# Reshaping a nanobody against a Borreliaceae plasmid partition protein

A loop phenylalanine stood out in the mostly helical binding site of the target, a plasmid partition protein from Borreliaceae. The helices mixed hydrophobic side chains with lysines and glutamates.

Target sequence: MRMIEGYSFYKVSEAQEILKNKFDYKITKSHLRYKLEVFECYIRIGNIMMIPEDFLKYLTLSLVLFKKNEKYKIEIKKEIKEKMPKFRELIKKG

Starting nanobody: QVQLVETGGGLVQPGGSLRLSCTASGFSIKNQWMTWYRQAPGKQRELVAVIMPSGNIKNYTDSVRGRFTISRDNTKNMVYLQMNSLKPEDTAVYYCNVYFTDSWGQGTQVTVSS

In silico complex, binder last:
């Protein structure tokens, strides 16, 4: 976990461990990166793909808890898109 | 000092209704996804319902969809679960929680029995 301006960010490997340990959801890093691209819920810091905690919460709701609900997936993607500019501004400073 | 307190549980006959309340203190729920979980004897705790901070998105596990309604009042720092058409399989201890956290209160017992 990495903190920037009081916000928590996770590497792909850390998100994988959270999905496995907290949600009993097994996913490969390759497949997780694919899902991150589908939801557009990551930011690059240098060459490293980083996931804001708020977006990891949204991703777990869609992938693990409500995976059969396509309307819910669409709404989650909308929320990510609306909130992404805040995190991009945080990264530009660093 | 951070605390979630569940109330409103009780003994009710099948087909009855209950309204659960969750009062948060020591923090604001305004920006939090809030949830209801339940745990029946001998079973793992399961998610029942979730509500977005603004209230725009609500979702439910399939077994309660159409019967239960989650709601929130951010000004009172409270979350609610309206439970209608109750069935014996709804018997459990019900907990509210901030999504993605492991801070649990004592819960409130709901027993549905004829």
């Amino acid at each position: 976990m990495r903190m920037i301006e009081g916000y928590s960010f996770y590497k792909v490997s850390e998100a994988q461990e959270i999905l496995k340990n907290k949600f009993d959801y097994k996913i490969t890093k390759s497949h997780l990166r694919y899902k991150l691209e589908v939801f557009e819920c990551y930011i690059r810091i240098g060459n490293i793909m980083m996931i804001p905690e708020d977006f990891l919460k949204y991703l777990t709701l869609s992938l693990v808890l409500f995976k059969k609900n396509e309307k819910y997936k669409i709404e989650i993607k909308k929320e990510i898109k609306e909130k992404m500019p805040k995190f991009r501004e945080l990264i530009k400073k660093g | 000092q951070v605390q979630l307190v569940e109330t409103g549980g009780g003994l009710v006959q099948p087909g009855g209704s209950l309204r659960l309340s969750c009062t948060a203190s020591g923090f604001s729920i305004k920006n939090q996804w809030m949830t209801w979980y339940r745990q029946a004897p001998g079973k793992q705790r399961e998610l029942v319902a979730v509500i977005m901070p603004s209230g725009n998105i609500k979702n439910y596990t399939d077994s309660v969809r159409g019967r239960f309604t989650i709601s929130r009042d951010n000004t009172k720092n409270m979350v609610y679960l309206q439970m209608n058409s109750l069935k014996p399989e709804d018997t459990a201890v019900y907990y509210c929680n901030v999504y993605f956290t492991d801070s649990w209160g004592q819960g409130t017992q709901v027993t549905v029995s004829s």

All structures and binding outcomes were computed predictions, not measurements. Numbering ran sequentially along each chain, not by an antibody scheme.

Initially, the binder's CDR3 residues Tyr99 and Phe100 lay against target Phe23 and Lys57, while CDR1 Trp33 covered target Tyr58 and Leu61. CDR2 reached from the loop phenylalanine, Phe66, to target Glu79. Each candidate was compared with its parent, the best design so far.

## Pro53→Arg

The Pro53→Arg candidate was expected to bind about as well as the parent, which was kept. Proline had no stable partner, whereas arginine formed a salt bridge with target Asp54. Repulsion from nearby target Lys83 and lost contacts at binder Met52 and Ile57 may have cancelled the benefit.

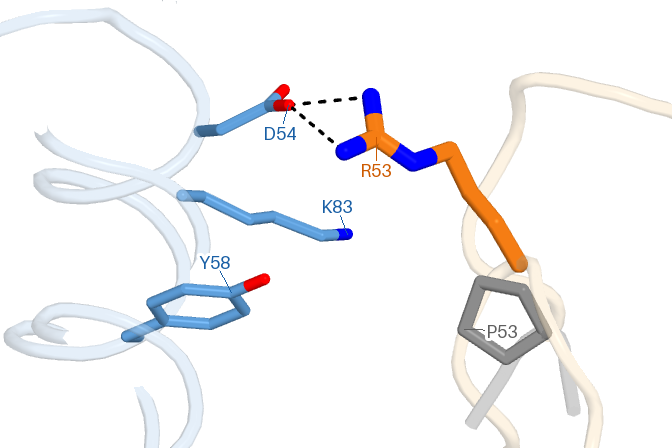
Pro53→Arg near target Asp54 and Lys83, with the old side chain gray, the new one orange and target residues blue. The close-ups each come from a single predicted structure, whose polar contacts are dashed; the text follows the consensus of the predictions, so the two can differ.

## Asn56→Arg and Phe100→Trp

The binder with Asn56→Arg and Phe100→Trp was predicted to outbind the parent and replaced it. Previously unengaged, position 56 in CDR2 now formed salt bridges with target Glu79 and Glu82. Trp100 kept phenylalanine's contacts with target Ile18, Phe23, Leu56 and Lys57, reached Thr60 and hydrogen-bonded to the Lys22 backbone. Charge pairing, the larger ring or both could have helped.

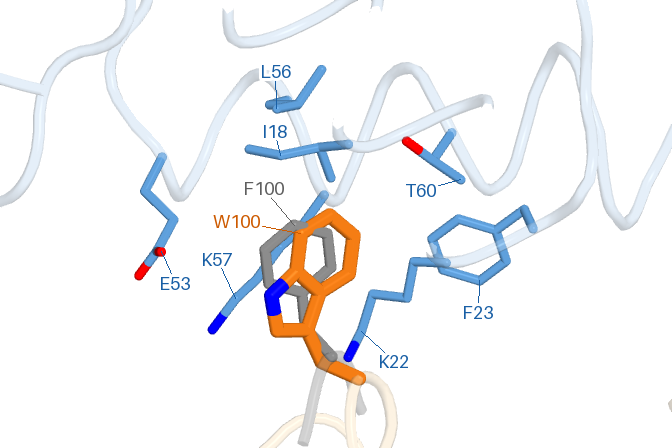
Phe100→Trp among target Ile18, Lys22, Phe23 and Leu56.

## Arg56→Tyr and Tyr99→Trp

Bearing Arg56→Tyr and Tyr99→Trp, the modelled binder engaged the target about as tightly as the parent, which stayed. Tyr56 gave up the salt bridges, while Trp99 kept a hydrogen bond to the target Lys57 backbone and traded Leu65 for Phe23 and Thr60. The binder shifted, and its new contacts perhaps offset the losses.

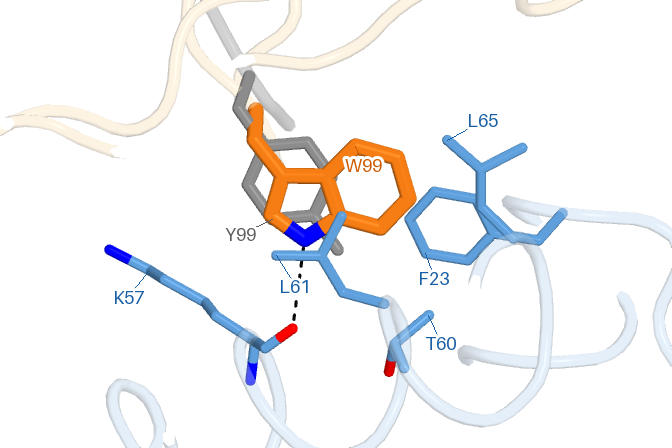
Tyr99→Trp beside target Phe23, Lys57 and Thr60.

## Arg56→Ala and Tyr99→Arg

For Arg56→Ala with Tyr99→Arg, the computed verdict was strongly detrimental. The candidate could not be placed reliably, so its contacts offered no explanation. Plausibly, alanine forfeited the salt bridges and Arg99 brought positive charge too near target Lys57.

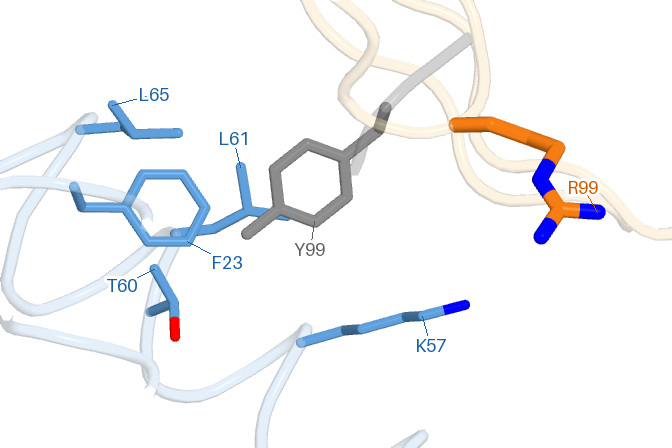
Tyr99→Arg, laid onto the parent's pose, near target Lys57 and Leu61.

## Arg56→His and Tyr99→Ile

Per the model, Arg56→His with Tyr99→Ile probably impaired recognition. His56 lost the salt bridges and only grazed target Glu75. Ile99 still touched target Lys57 and Leu61 but lacked tyrosine's hydrogen bond and its reach to Leu65. Either mutation could have been responsible.

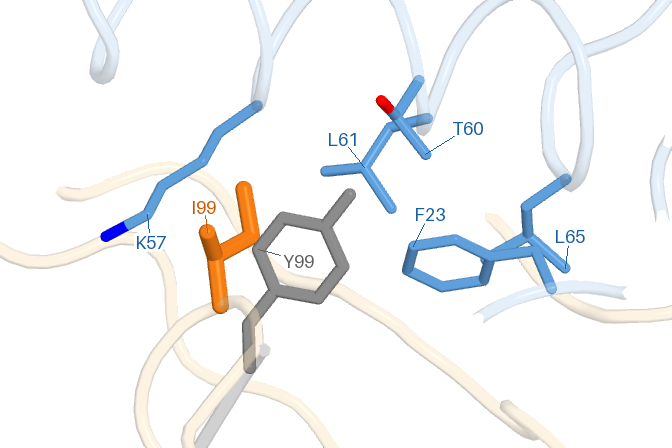
Tyr99→Ile with target Lys57, Leu61 and Leu65.

## Val50→Thr and Tyr99→Val

The candidate with Val50→Thr and Tyr99→Val was expected to bind less tightly than the parent. In CDR2, Thr50 kept target Phe66 and added Leu65, but brought a hydroxyl to a nonpolar patch. The short Val99 lost target Leu65 and the hydrogen bond to Lys57, suggesting that hydrophobicity without reach was insufficient.

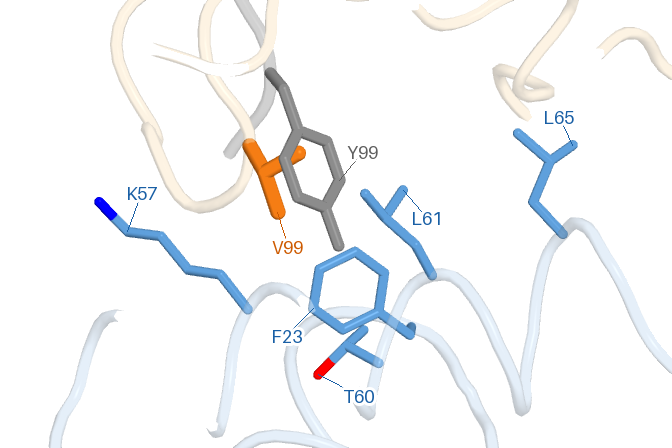
Tyr99→Val facing target Lys57, Leu61 and Leu65.

## Trp100→Tyr

The binder with Trp100→Tyr underperformed the parent in the prediction. Its placement was uncertain, but the smaller ring presumably could not reproduce tryptophan's broad packing and its hydrogen bond to the target Lys22 backbone.

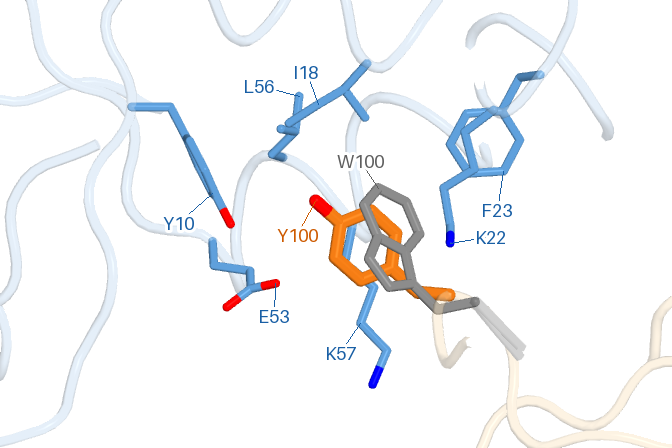
Trp100→Tyr near target Ile18, Lys22 and Phe23.

## Trp33→Ile

The binder bearing Trp33→Ile was predicted to engage the target far more tightly and became the parent. Isoleucine retained target Tyr58 and Leu61 and added Lys57. Binder Met52 gained target Tyr58 and Ile76, and binder Tyr99 switched its hydrogen bond to target Thr60. A more compact CDR1 side chain may have let the neighboring loops settle closer.

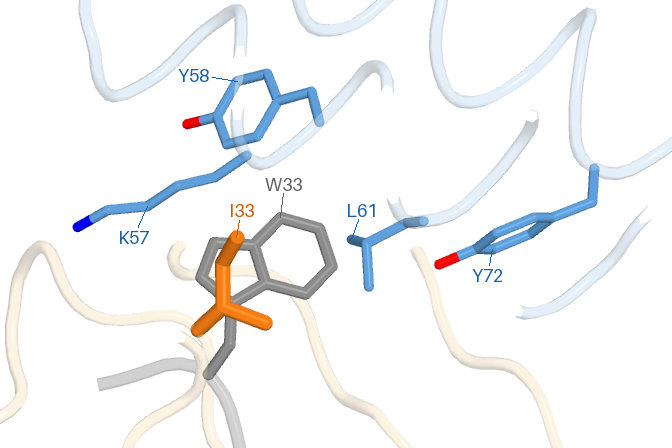
Trp33→Ile against target Lys57, Tyr58 and Leu61.

## Met52→Ser and Pro53→Arg

Met52→Ser with Pro53→Arg was computed to be highly detrimental. Methionine had rested against target Tyr58, Leu61, Ile76 and Glu79, whereas serine only brushed Phe66 and Tyr72. Arg53, like proline, hardly met target Tyr58. The binder moved and its Arg56 lost target Glu79, so disrupted CDR2 packing was a likely cause.

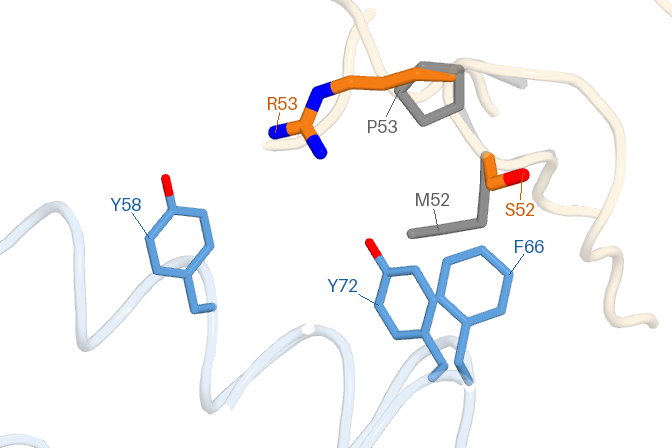
Met52→Ser and Pro53→Arg near target Tyr58, Phe66 and Tyr72, with the parent laid onto the new pose.

## Trp100→Gln

According to the model, Trp100→Gln probably impaired recognition severely. No dependable complex emerged. Glutamine offered hydrogen bonding but presumably too little nonpolar surface for target Ile18, Phe23 and Leu56.

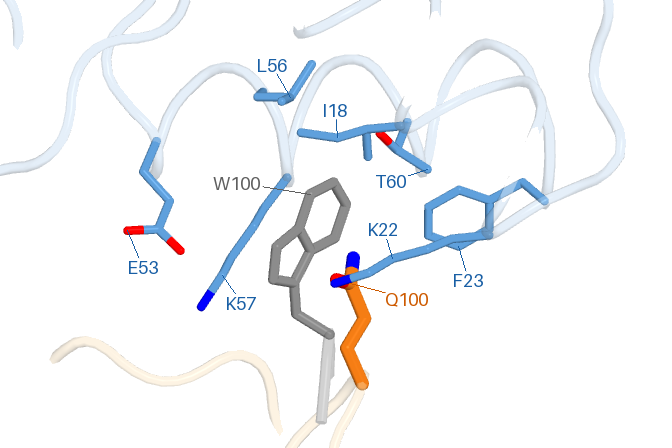
Trp100→Gln among target Ile18, Phe23 and Leu56.

## Met52→Ala and Ile57→Thr

The candidate with Met52→Ala and Ile57→Thr was expected to bind more tightly and became the parent. Of methionine's partners, Ala52 kept only target Glu79. Thr57 preserved isoleucine's packing against target Tyr72, Glu75 and Glu79 and added a hydrogen bond to Glu79. Binder Ser54 also bonded to that glutamate, while Arg56 released it. Hydroxyls around the carboxylate may have outweighed the lost contacts, though neither mutation was tried alone.

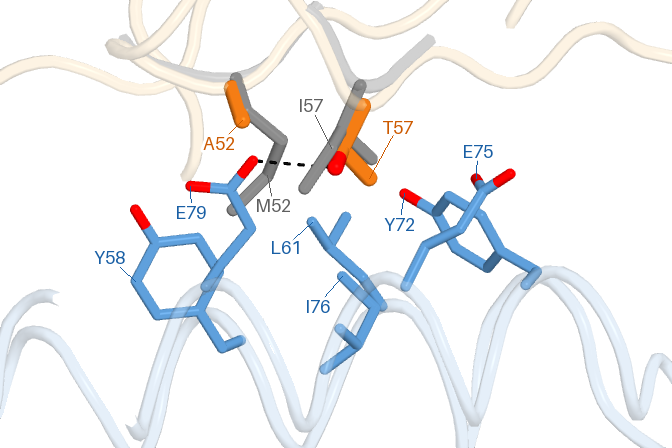
Ile57→Thr and Met52→Ala beside target Tyr72, Glu75 and Glu79.

## Ser54→Trp and Tyr99→Asp

The binder with Ser54→Trp and Tyr99→Asp fell far short of the parent in predicted binding. In a shifted complex, Trp54 exchanged serine's hydrogen bond for packing against target Tyr58, Ile76 and Glu79. Asp99 formed a salt bridge with target Lys57 but abandoned Thr60, Leu61 and Leu65. The new contacts apparently could not repay those losses.

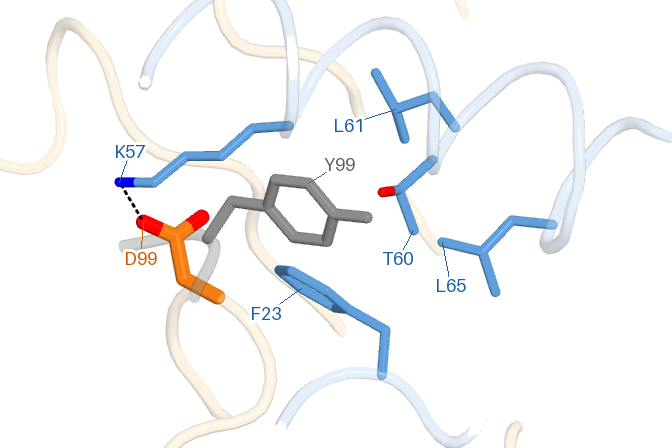
Tyr99→Asp near target Lys57, Thr60 and Leu61.

## Val50→Thr and Thr57→Asn

With Val50→Thr and Thr57→Asn, the modelled binder held the target far less tightly than the parent did. Thr50 kept target Phe66 but lost Leu61. Asn57 hydrogen-bonded to target Glu79 and the Glu75 backbone but lost Tyr72. An extra hydrogen bond seemed a poor exchange for nonpolar packing.

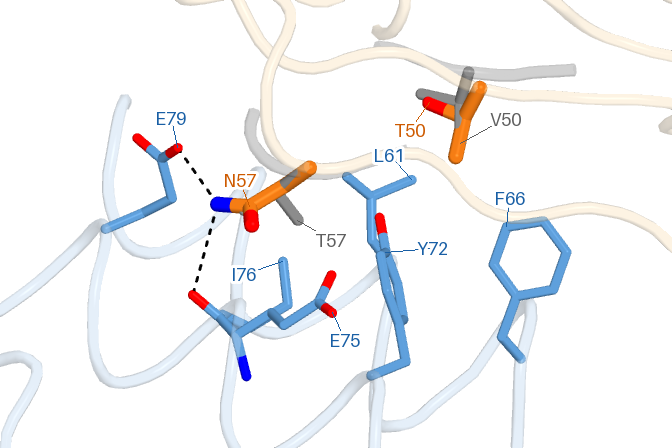
Thr57→Asn and Val50→Thr with target Leu61, Phe66, Tyr72 and Glu79.

## Asn31→Asp and Ser54→Thr

The computed effect of Asn31→Asp with Ser54→Thr was inconsequential, and the parent stayed. Position 31 in CDR1 merely skimmed target Lys83 and Lys86 before and after. Thr54 preserved serine's hydrogen bond to target Glu79 and added some packing, so the essential chemistry appeared unchanged.

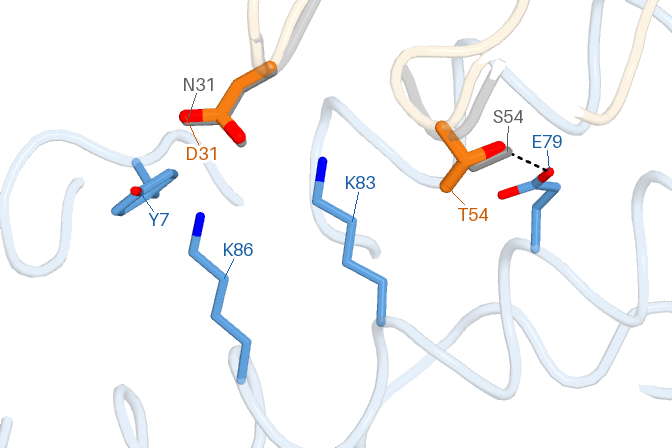
Ser54→Thr and Asn31→Asp near target Glu79, Lys83 and Lys86.

## Thr57→Ile and Trp100→Phe

Per the model, the reversions Thr57→Ile and Trp100→Phe probably weakened recognition greatly. Both residues still packed broadly, but Ile57 lost the hydrogen bond to target Glu79, and Phe100 lost those to target Thr60 and the Lys22 backbone. This suggested that packing alone was insufficient at one or both positions.

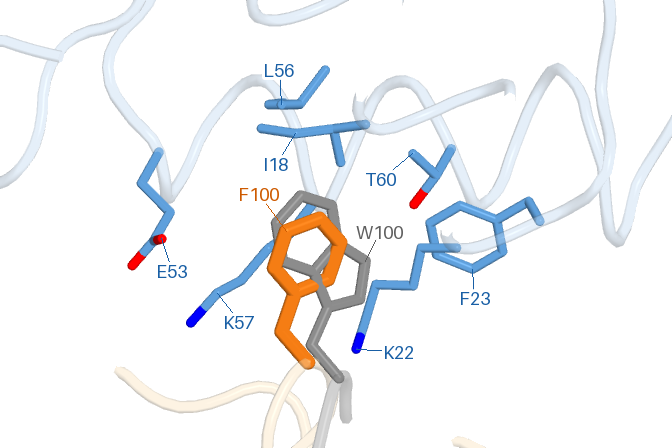
Trp100→Phe beside target Lys22, Phe23 and Thr60.

## Arg56→Tyr and Thr57→Lys

The candidate with Arg56→Tyr and Thr57→Lys was expected to bind far less tightly than the parent. Tyr56 lost the salt bridge to target Glu82 and found no lasting partner. The new lysine paired with target Glu75 but surrendered Tyr72 and Glu79. The binder also shifted, pulling its Ile33 off target Lys57 and Tyr58, which likely added to the cost.

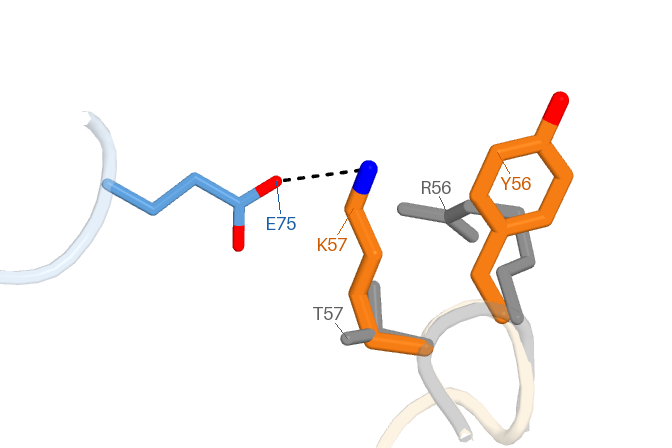
Thr57→Lys and Arg56→Tyr near target Glu75, with the parent laid onto the new pose.

## Asn31→Arg and Tyr99→Gly

The binder with Asn31→Arg and Tyr99→Gly was predicted to underperform the parent by a wide margin. Without a trustworthy structure, the cause remained uncertain. Glycine removed the ring that had covered target Leu61 and Leu65, and Arg31 may have been repelled by target Lys83 and Lys86.

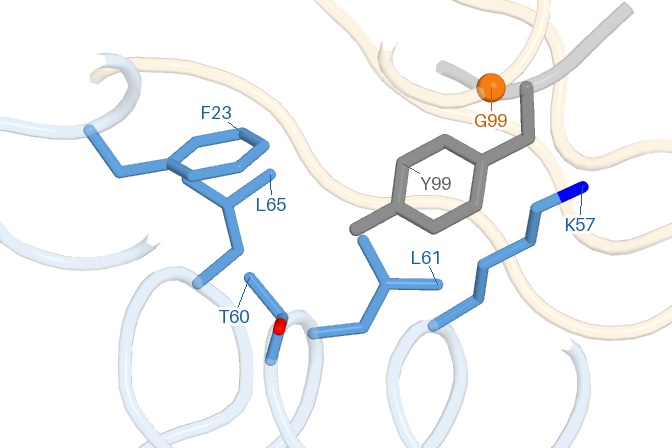
Tyr99→Gly with target Thr60, Leu61 and Leu65.

## The resulting design and the target's preferences

The best design carried Trp33→Ile, Met52→Ala, Asn56→Arg, Ile57→Thr and Phe100→Trp. Its interface was confidently modelled, and its predicted binding was far better than that of the starting nanobody.

Final sequence: QVQLVETGGGLVQPGGSLRLSCTASGFSIKNQIMTWYRQAPGKQRELVAVIAPSGRTKNYTDSVRGRFTISRDNTKNMVYLQMNSLKPEDTAVYYCNVYWTDSWGQGTQVTVSS

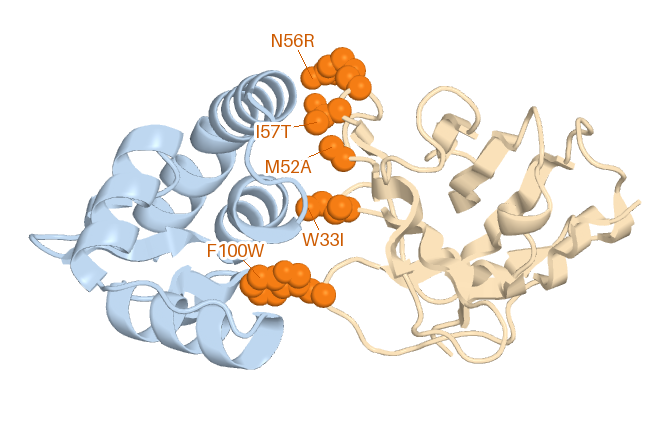
The final complex, with the target pale blue, the binder pale orange and mutated side chains as orange spheres.

The predictions favored two large aromatics capable of hydrogen bonding in CDR3: Trp100 against target Ile18, Lys22, Phe23 and Leu56, and Tyr99 across target Lys57, Leu61 and Leu65. At binder position 33, they strongly preferred compact isoleucine to tryptophan. In CDR2, they favored nonpolar Val50 beside target Phe66, Ala52 together with Thr57, small hydroxyl side chains at 54 and 57 facing target Glu79, and Arg56 paired with target Glu82.

The changes to avoid were replacing binder Trp100, putting a nonaromatic residue at 99, making 50 polar and enlarging 57, although most of this evidence came from paired mutations. Across the predictions, a new salt bridge or hydrogen bond was most promising when the residue making it also kept its packing.